Side-chain replacements in a minibinder against a Rhodococcus decarboxylase

The target is a decarboxylase from Rhodococcus, or possibly one domain of it: MTLHLPHPFVHEQPRQNIVLDLSALGPGIEDALREVMEQPQLRLIGFRCTLGPGAVDEAIGLMEQVRRDYGVILTELVLHGADGVDLREVVDEALDEACARNRYPRPSVVFTGHAAEPGLRALTKS

The starting binder is: QIRRFPRDGRYVYEGEAKGKRFYAVSDKNGTLTIAAVADEGAEKYIAELASIFIRLLAAELRAQ

Predicted complex (target, then binder):
Amino acid sequence: MTLHLPHPFVHEQPRQNIVLDLSALGPGIEDALREVMEQPQLRLIGFRCTLGPGAVDEAIGLMEQVRRDYGVILTELVLHGADGVDLREVVDEALDEACARNRYPRPSVVFTGHAAEPGLRALTKS
Amino acid sequence: QIRRFPRDGRYVYEGEAKGKRFYAVSDKNGTLTIAAVADEGAEKYIAELASIFIRLLAAELRAQ
């Protein structure tokens, strides 16, 4: 039987985990952060960024800013644009250095070779 | 206005306002990644529209 407990559990449903794409949101990141934190059904868990010089350092710096401003520690960093294996060791070193410099707990790292192409491709019907 | 549609075993939420598009794309764990497609010269409006998109997304998720 698929019946669940009667509501009053609406506010106790699991929150939707959210990752914000720093590269794509750009100057919108501060307002996006504020809005995610104001929505009780959303849970910010991390950032996504495009790999490039300084990207990891900027992401960890912003995670520390979020901890200072909202009291939340983010646990996930999604790095995209890495198609090869060779970038993993470089990223690991940069991540360790950034976390040490910011005194921030190291987030879990997920590598993806995909940009946001699946969603965009569906919209363009290539 | 927010649309939801499936894509390669995942789903995508798309919002469009004032000619700018925002996406929330689901991964294998159900986490939504929020991104925007911005034309050059639209950066000023992204801040306001990002907040609006997230508010609309939250409302859409409540309705499901």
């Amino acid at each position: 039987m698929t019946l669940h407990l009667p509501h009053p559990f609406v506010h106790e449903q699991p929150r939707q985990n959210i990752v914000l794409d720093l590269s794509a949101l750009g100057p919108g990141i501060e307002d996006a952060l504020r809005e995610v934190m104001e929505q009780p059904q959303l849970r910010l868990i991390g950032f996504r960024c495009t790999l490039g010089p300084g990207a990891v350092d900027e992401a960890i710096g912003l995670m520390e800013q979020v901890r200072r401003d909202y009291g939340v520690i983010l646990t996930e960093l999604v790095l995209h644009g890495a198609d090869g294996v060779d970038l993993r060791e470089v990223v690991d070193e940069a991540l360790d250095e950034a976390c040490a410099r910011n005194r921030y707990p190291r987030p879990s790292v997920v590598f993806t070779g995909h940009a946001a192409e699946p969603g965009l491709r569906a919209l363009t019907k290539s | 206005q927010i649309r939801r549609f499936p894509r390669d075993g995942r789903y995508v939420y798309e919002g469009e306002a004032k000619g700018k598009r925002f996406y929330a794309v689901s991964d294998k764990n159900g986490t939504l990644t929020i991104a925007a497609v911005a034309d050059e010269g639209a950066e000023k409006y992204i801040a306001e529209l990002a907040s609006i998109f997230i508010r609309l997304l939250a409302a859409e998720l409540r309705a499901q």

Every structure and outcome here is a computed prediction, and none has been checked by experiment.

The first candidate carries Tyr11→Pro in the binder's second strand. What this replacement does, basically, is boost predicted binding. Neither residue keeps a steady hold on the target, so the contacts do not explain the gain. This candidate becomes the template, the best design so far, on which further replacements are made.

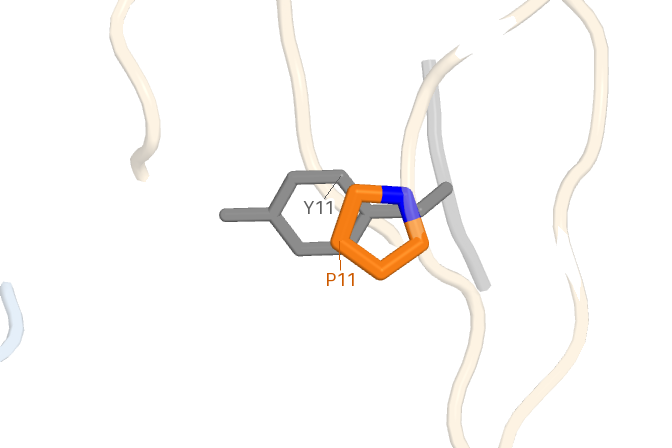
Tyr11→Pro, with the old side chain gray and the new one orange; target residues, blue in close-ups, are too distant to appear here. In every panel, a dashed line is a polar contact in that particular model; the text follows the consensus of the predictions, so the two can differ.

The predicted binding verdict for Ile34→Leu, in the binder's fourth strand: worsened. Both residues rest against target Ile18 and Leu20 and form backbone hydrogen bonds with Val19 and Asp21, pairing with a target strand. Isoleucine branches at its β-carbon, which favors strand geometry and may be what leucine lacks. The template keeps Ile34.

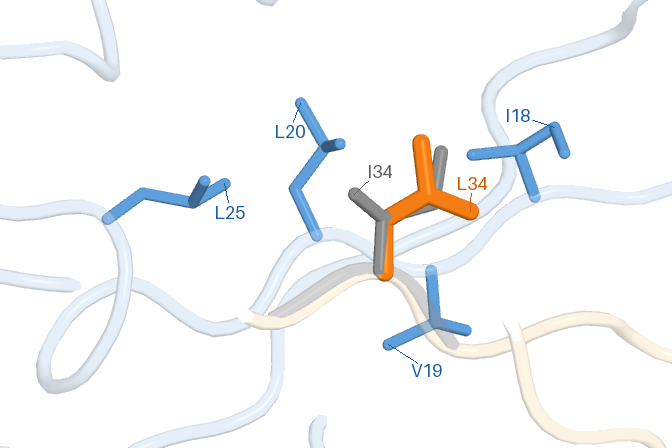
Ile34→Leu beside target Ile18, Val19, Leu20 and Leu25.

For Pro6→Arg/Ser51→Val, the computed consequence for complex formation is a gain. Binder position 6, in the first strand, has no lasting target contact either way. In the binder's helix, Ser51 hydrogen-bonds to target Glu35, whereas valine lies against both Asp31 and Glu35. Broader packing may help, but neither replacement can be credited alone. Both enter the template.

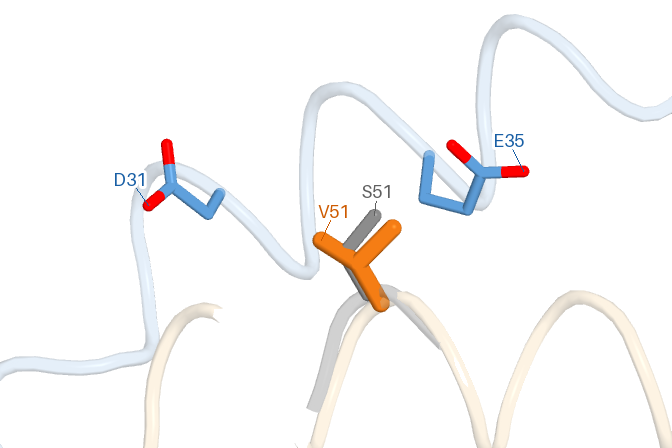
Ser51→Val beside target Asp31 and Glu35.

The modelled binding outcome for Leu32→Ile, compared with the template, is a loss. Either residue, in the binder's fourth strand, touches target Gln16 and Ile18 and pairs with the backbone of Asn17 and Val19. With the partners unchanged, a subtler mismatch of shape is a possible cause. Leu32 stays.

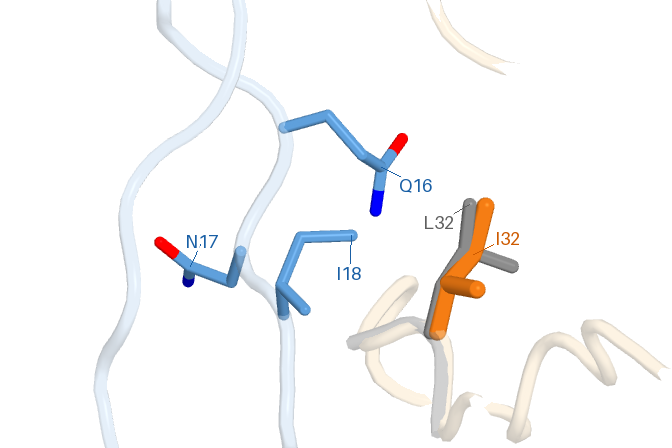
Leu32→Ile with target Gln16, Asn17 and Ile18.

What Tyr23→Trp does is sharply reduce predicted binding. From the binder's third strand, both rings meet target Leu120 and Leu123. The larger indole may fit poorly, although the contacts alone do not account for so large a drop. The template retains Tyr23.

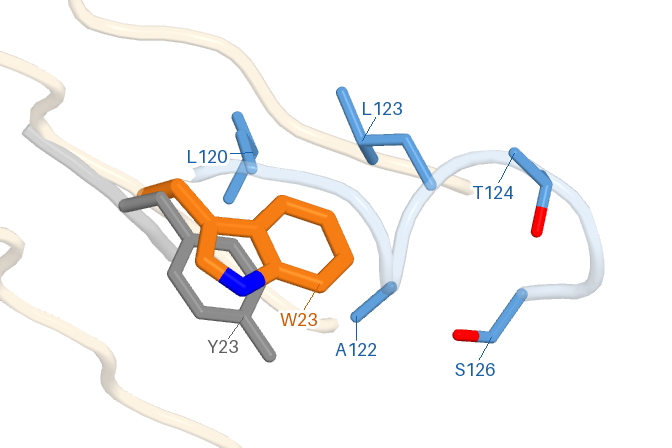
Tyr23→Trp near target Leu120, Ala122, Leu123, Thr124 and Ser126.

The verdict on expected binding for Thr31→Leu: worsened. Threonine, in the binder's fourth strand, lies along target Asn17, Ile18 and Val19. Leucine keeps these neighbors and also reaches Ile45, so an added contact need not mean a better design. The smaller, β-branched threonine may suit the strand better, and it remains.

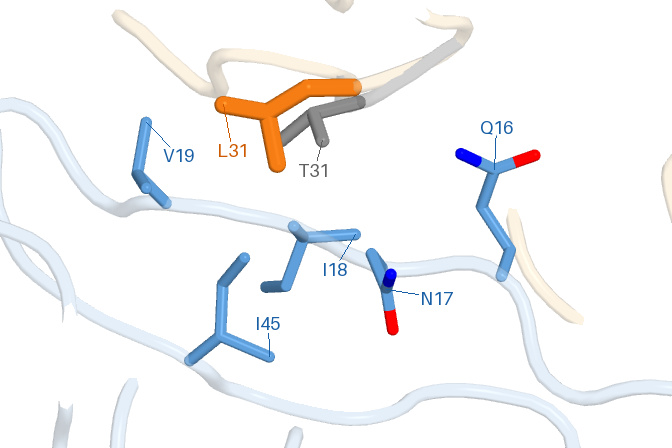
Thr31→Leu with target Gln16, Asn17, Ile18, Val19 and Ile45.

For Arg7→Gly, the predicted effect on complex formation is a loss. Arginine, in the binder's first strand, only grazes target Ala122, and glycine has no stable partner. Elsewhere, binder Tyr23 loses target Leu123 and binder Val37 loses target Thr124, suggesting that flexible glycine unsettles this side of the sheet. Arg7 is kept.

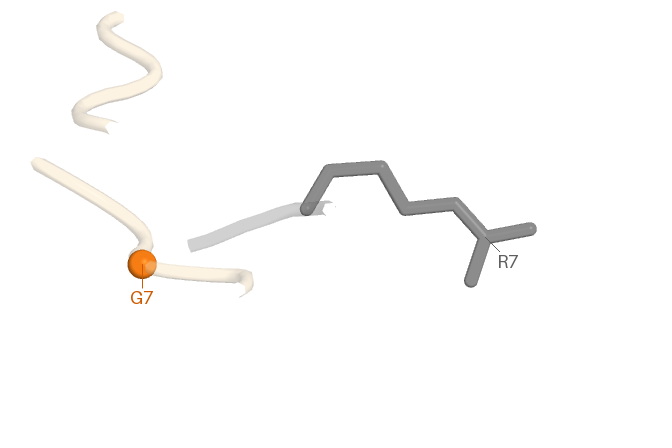
Arg7→Gly, with the old binder superimposed on the new pose and no target residue near enough to draw.

Against the template, the computed binding outcome for Ala35→Thr is a gain. Alanine, in the binder's fourth strand, simply rests on target Asp21. Threonine preserves that contact and adds a hydrogen bond to it. A hydroxyl suits a neighboring carboxylate and β-branching suits a strand, so both may contribute. Thr35 joins the template.

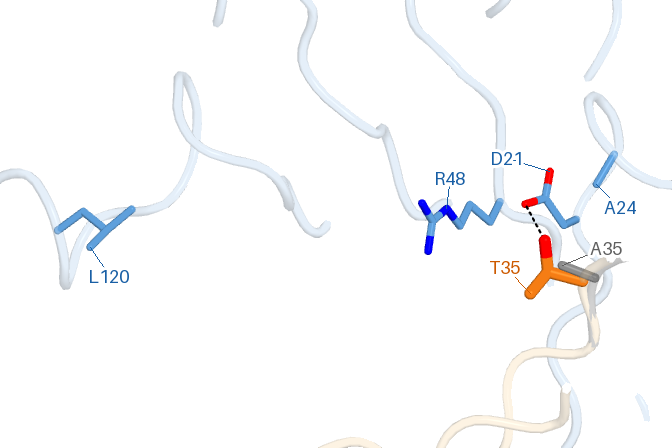
Ala35→Thr with target Asp21, Ala24, Arg48 and Leu120.

What Ile34→Tyr does, in essence, is greatly weaken modelled binding. The backbone pairing and the contact with target Leu20 survive, but the side chain trades Ile18 for Leu25. Meanwhile, binder Phe22 parts from target Leu25, and binder Ile46 from target Pro27. The bulky ring seems to displace its neighbors, and the template is unchanged.

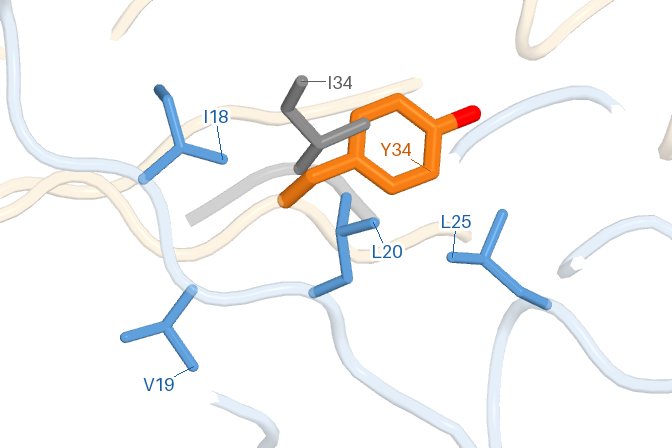
Ile34→Tyr among target Ile18, Val19, Leu20 and Leu25.

The predicted binding verdict for Thr33→Asp: worsened. Threonine, in the binder's fourth strand, sits against target Val19 and Arg48. Aspartate exchanges that packing for a salt bridge with Arg48, while binder Thr31 picks up contact with target Ile18. The charge pair apparently cannot repay the lost packing and aspartate's low preference for strands. Thr33 stays.

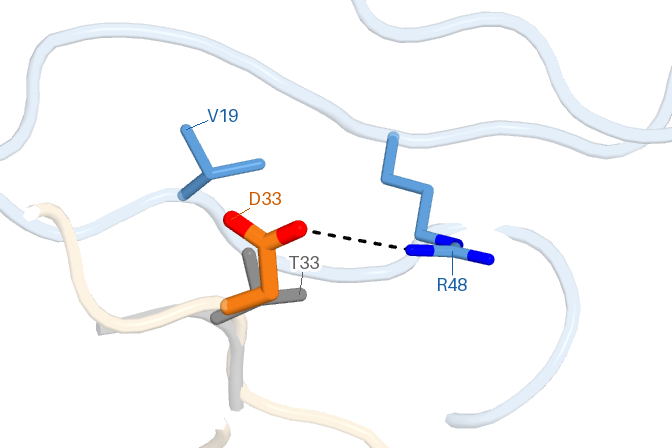
Thr33→Asp facing target Val19 and Arg48.

For Leu32→Pro, the expected consequence for complex formation is a large loss. Proline has no amide hydrogen to donate, and the backbone bond with target Asn17 disappears, along with packing against Ile18. Binder Thr31 gains target Ile45, but in the binder's helix Ile46 loses target Pro27 and Ala58 loses target Gln41. Broken strand pairing plausibly disturbs the wider interface, and the candidate is dropped.

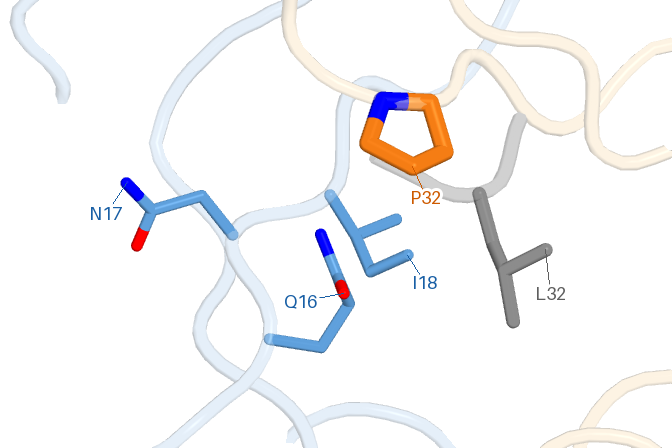
Leu32→Pro beside target Gln16, Asn17 and Ile18.

The modelled binding outcome for Leu32→Thr, relative to the template, is a loss. Threonine keeps leucine's partners and adds a hydrogen bond to target Gln16, yet binder Thr33 lets go of target Val19 and Arg48. Together with the isoleucine result, this suggests that position 32 prefers leucine's shape to a β-branched one. Leu32 remains.

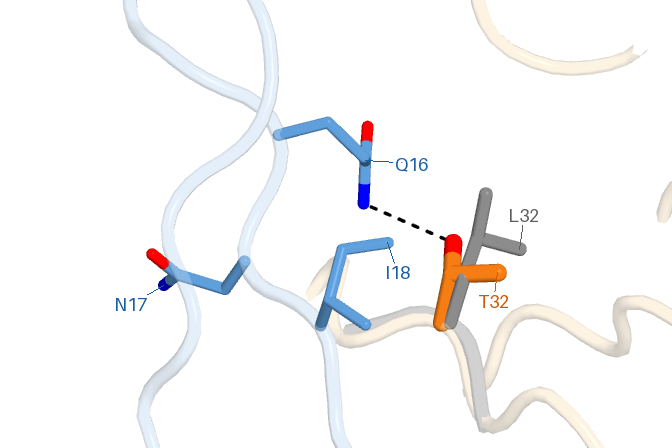
Leu32→Thr next to target Gln16, Asn17 and Ile18.

What Ile34→Val does, basically, is leave predicted binding about as it was. Valine no longer reaches target Ile18 but holds Leu20 and the backbone pairing. Since leucine touches Ile18 and still fares worse, a compact β-branched shape appears to matter more than that contact. The template continues with Ile34.

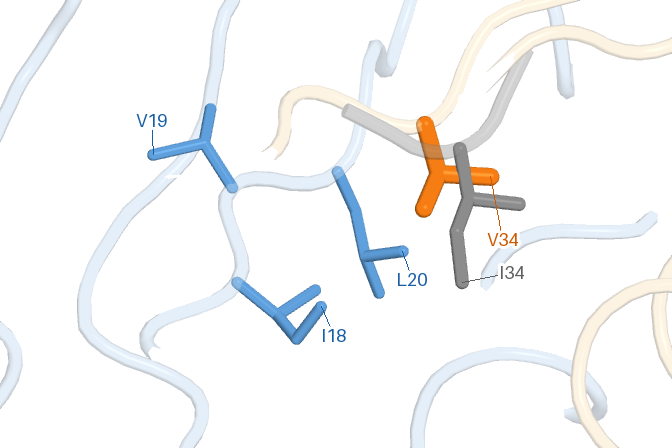
Ile34→Val with target Ile18, Val19 and Leu20.

The computed binding verdict for Ile54→Ser: much worsened. Isoleucine extends from the binder's helix to Ala32, Glu35 and Val36 on a target helix, whereas serine reaches only Glu35. A small polar side chain probably leaves this largely nonpolar patch uncovered. Ile54 is retained.

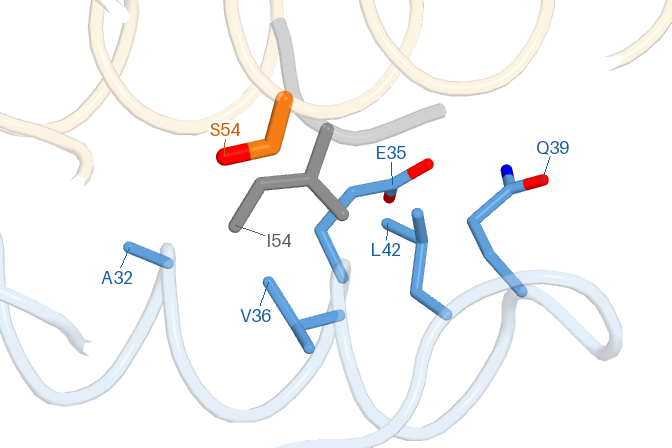
Ile54→Ser opposite target Ala32, Glu35, Val36, Gln39 and Leu42.

For Ile34→Arg/Ile46→His, the predicted effect on complex formation is a large loss. Binder position 34 gives up its strand pairing and its packing with target Ile18 and Leu20. The arginine instead touches target Leu120, bonds to the Pro118 backbone and sits near the like charge of Arg48. In the binder's helix, histidine loses the hold that Ile46 has on target Leu25 and Pro27. Other contacts shift toward the target's C-terminal end, suggesting an altered pose. Either replacement could be responsible, and neither is carried forward.

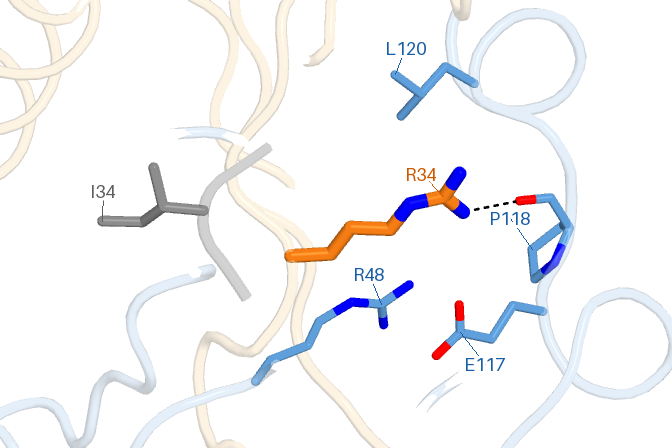
Ile34→Arg with target Arg48, Glu117, Pro118 and Leu120, the old binder superimposed on the new pose.

The expected binding outcome for Arg55→Lys, set against the template, is a wash. From the binder's helix, both residues lean on target Glu35, but only arginine forms a salt bridge with it. That bridge seems dispensable, at least while a long, positive side chain remains. The template keeps Arg55.

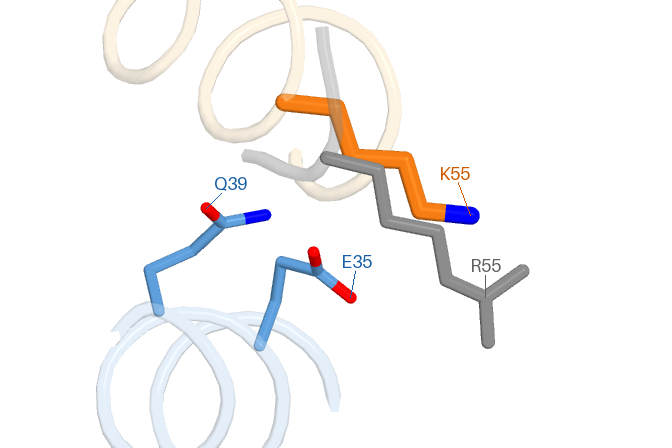
Arg55→Lys near target Glu35 and Gln39.

The best design overall carries Pro6→Arg/Tyr11→Pro/Ala35→Thr/Ser51→Val. It is predicted to bind far better than the starting binder, and its interface is modelled with confidence.

Its sequence is: QIRRFRRDGRPVYEGEAKGKRFYAVSDKNGTLTITAVADEGAEKYIAELAVIFIRLLAAELRAQ

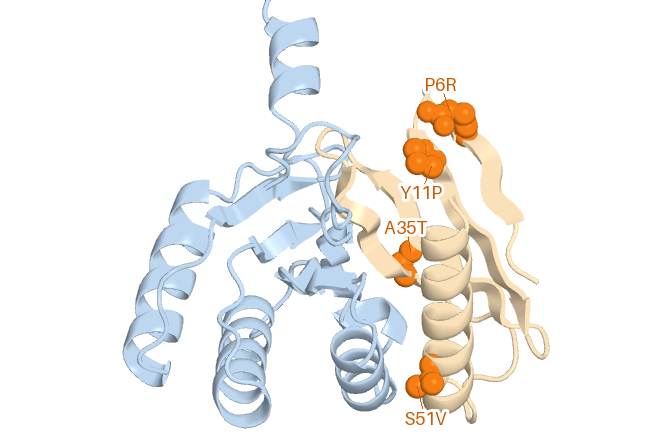
The whole final complex, with the target pale blue, the binder pale orange and the side chains that differ from the start as orange spheres.

The predictions favor a binder whose fourth strand pairs, through the backbone of positions 32 and 34, with target Asn17, Val19 and Asp21. Position 32 does best with leucine, and position 34 with a compact, β-branched hydrophobic residue, isoleucine or valine. Threonine is favored at 31 and 33, and also at 35, where it hydrogen-bonds to target Asp21.

On the binder's helix, the predictions favor a substantial hydrophobic side chain at 54, covering target Ala32 and Val36, and accept arginine or lysine at 55 beside target Glu35. In the best design, binder Phe22 and Ile46 cover target Leu25, and binder Ala58 and Arg62 meet target Gln39 and Gln41. Binder Val51 is favored in combination with Arg6. Binder Arg7, Pro11 and Tyr23 are also preferred, though none makes a steady contact in the final interface.

The predictions weigh most heavily against proline in the pairing strand, tyrosine at 34, tryptophan at 23, serine at 54, and arginine at 34 combined with histidine at 46. They also discourage adding a hydrogen bond or salt bridge at the expense of existing packing.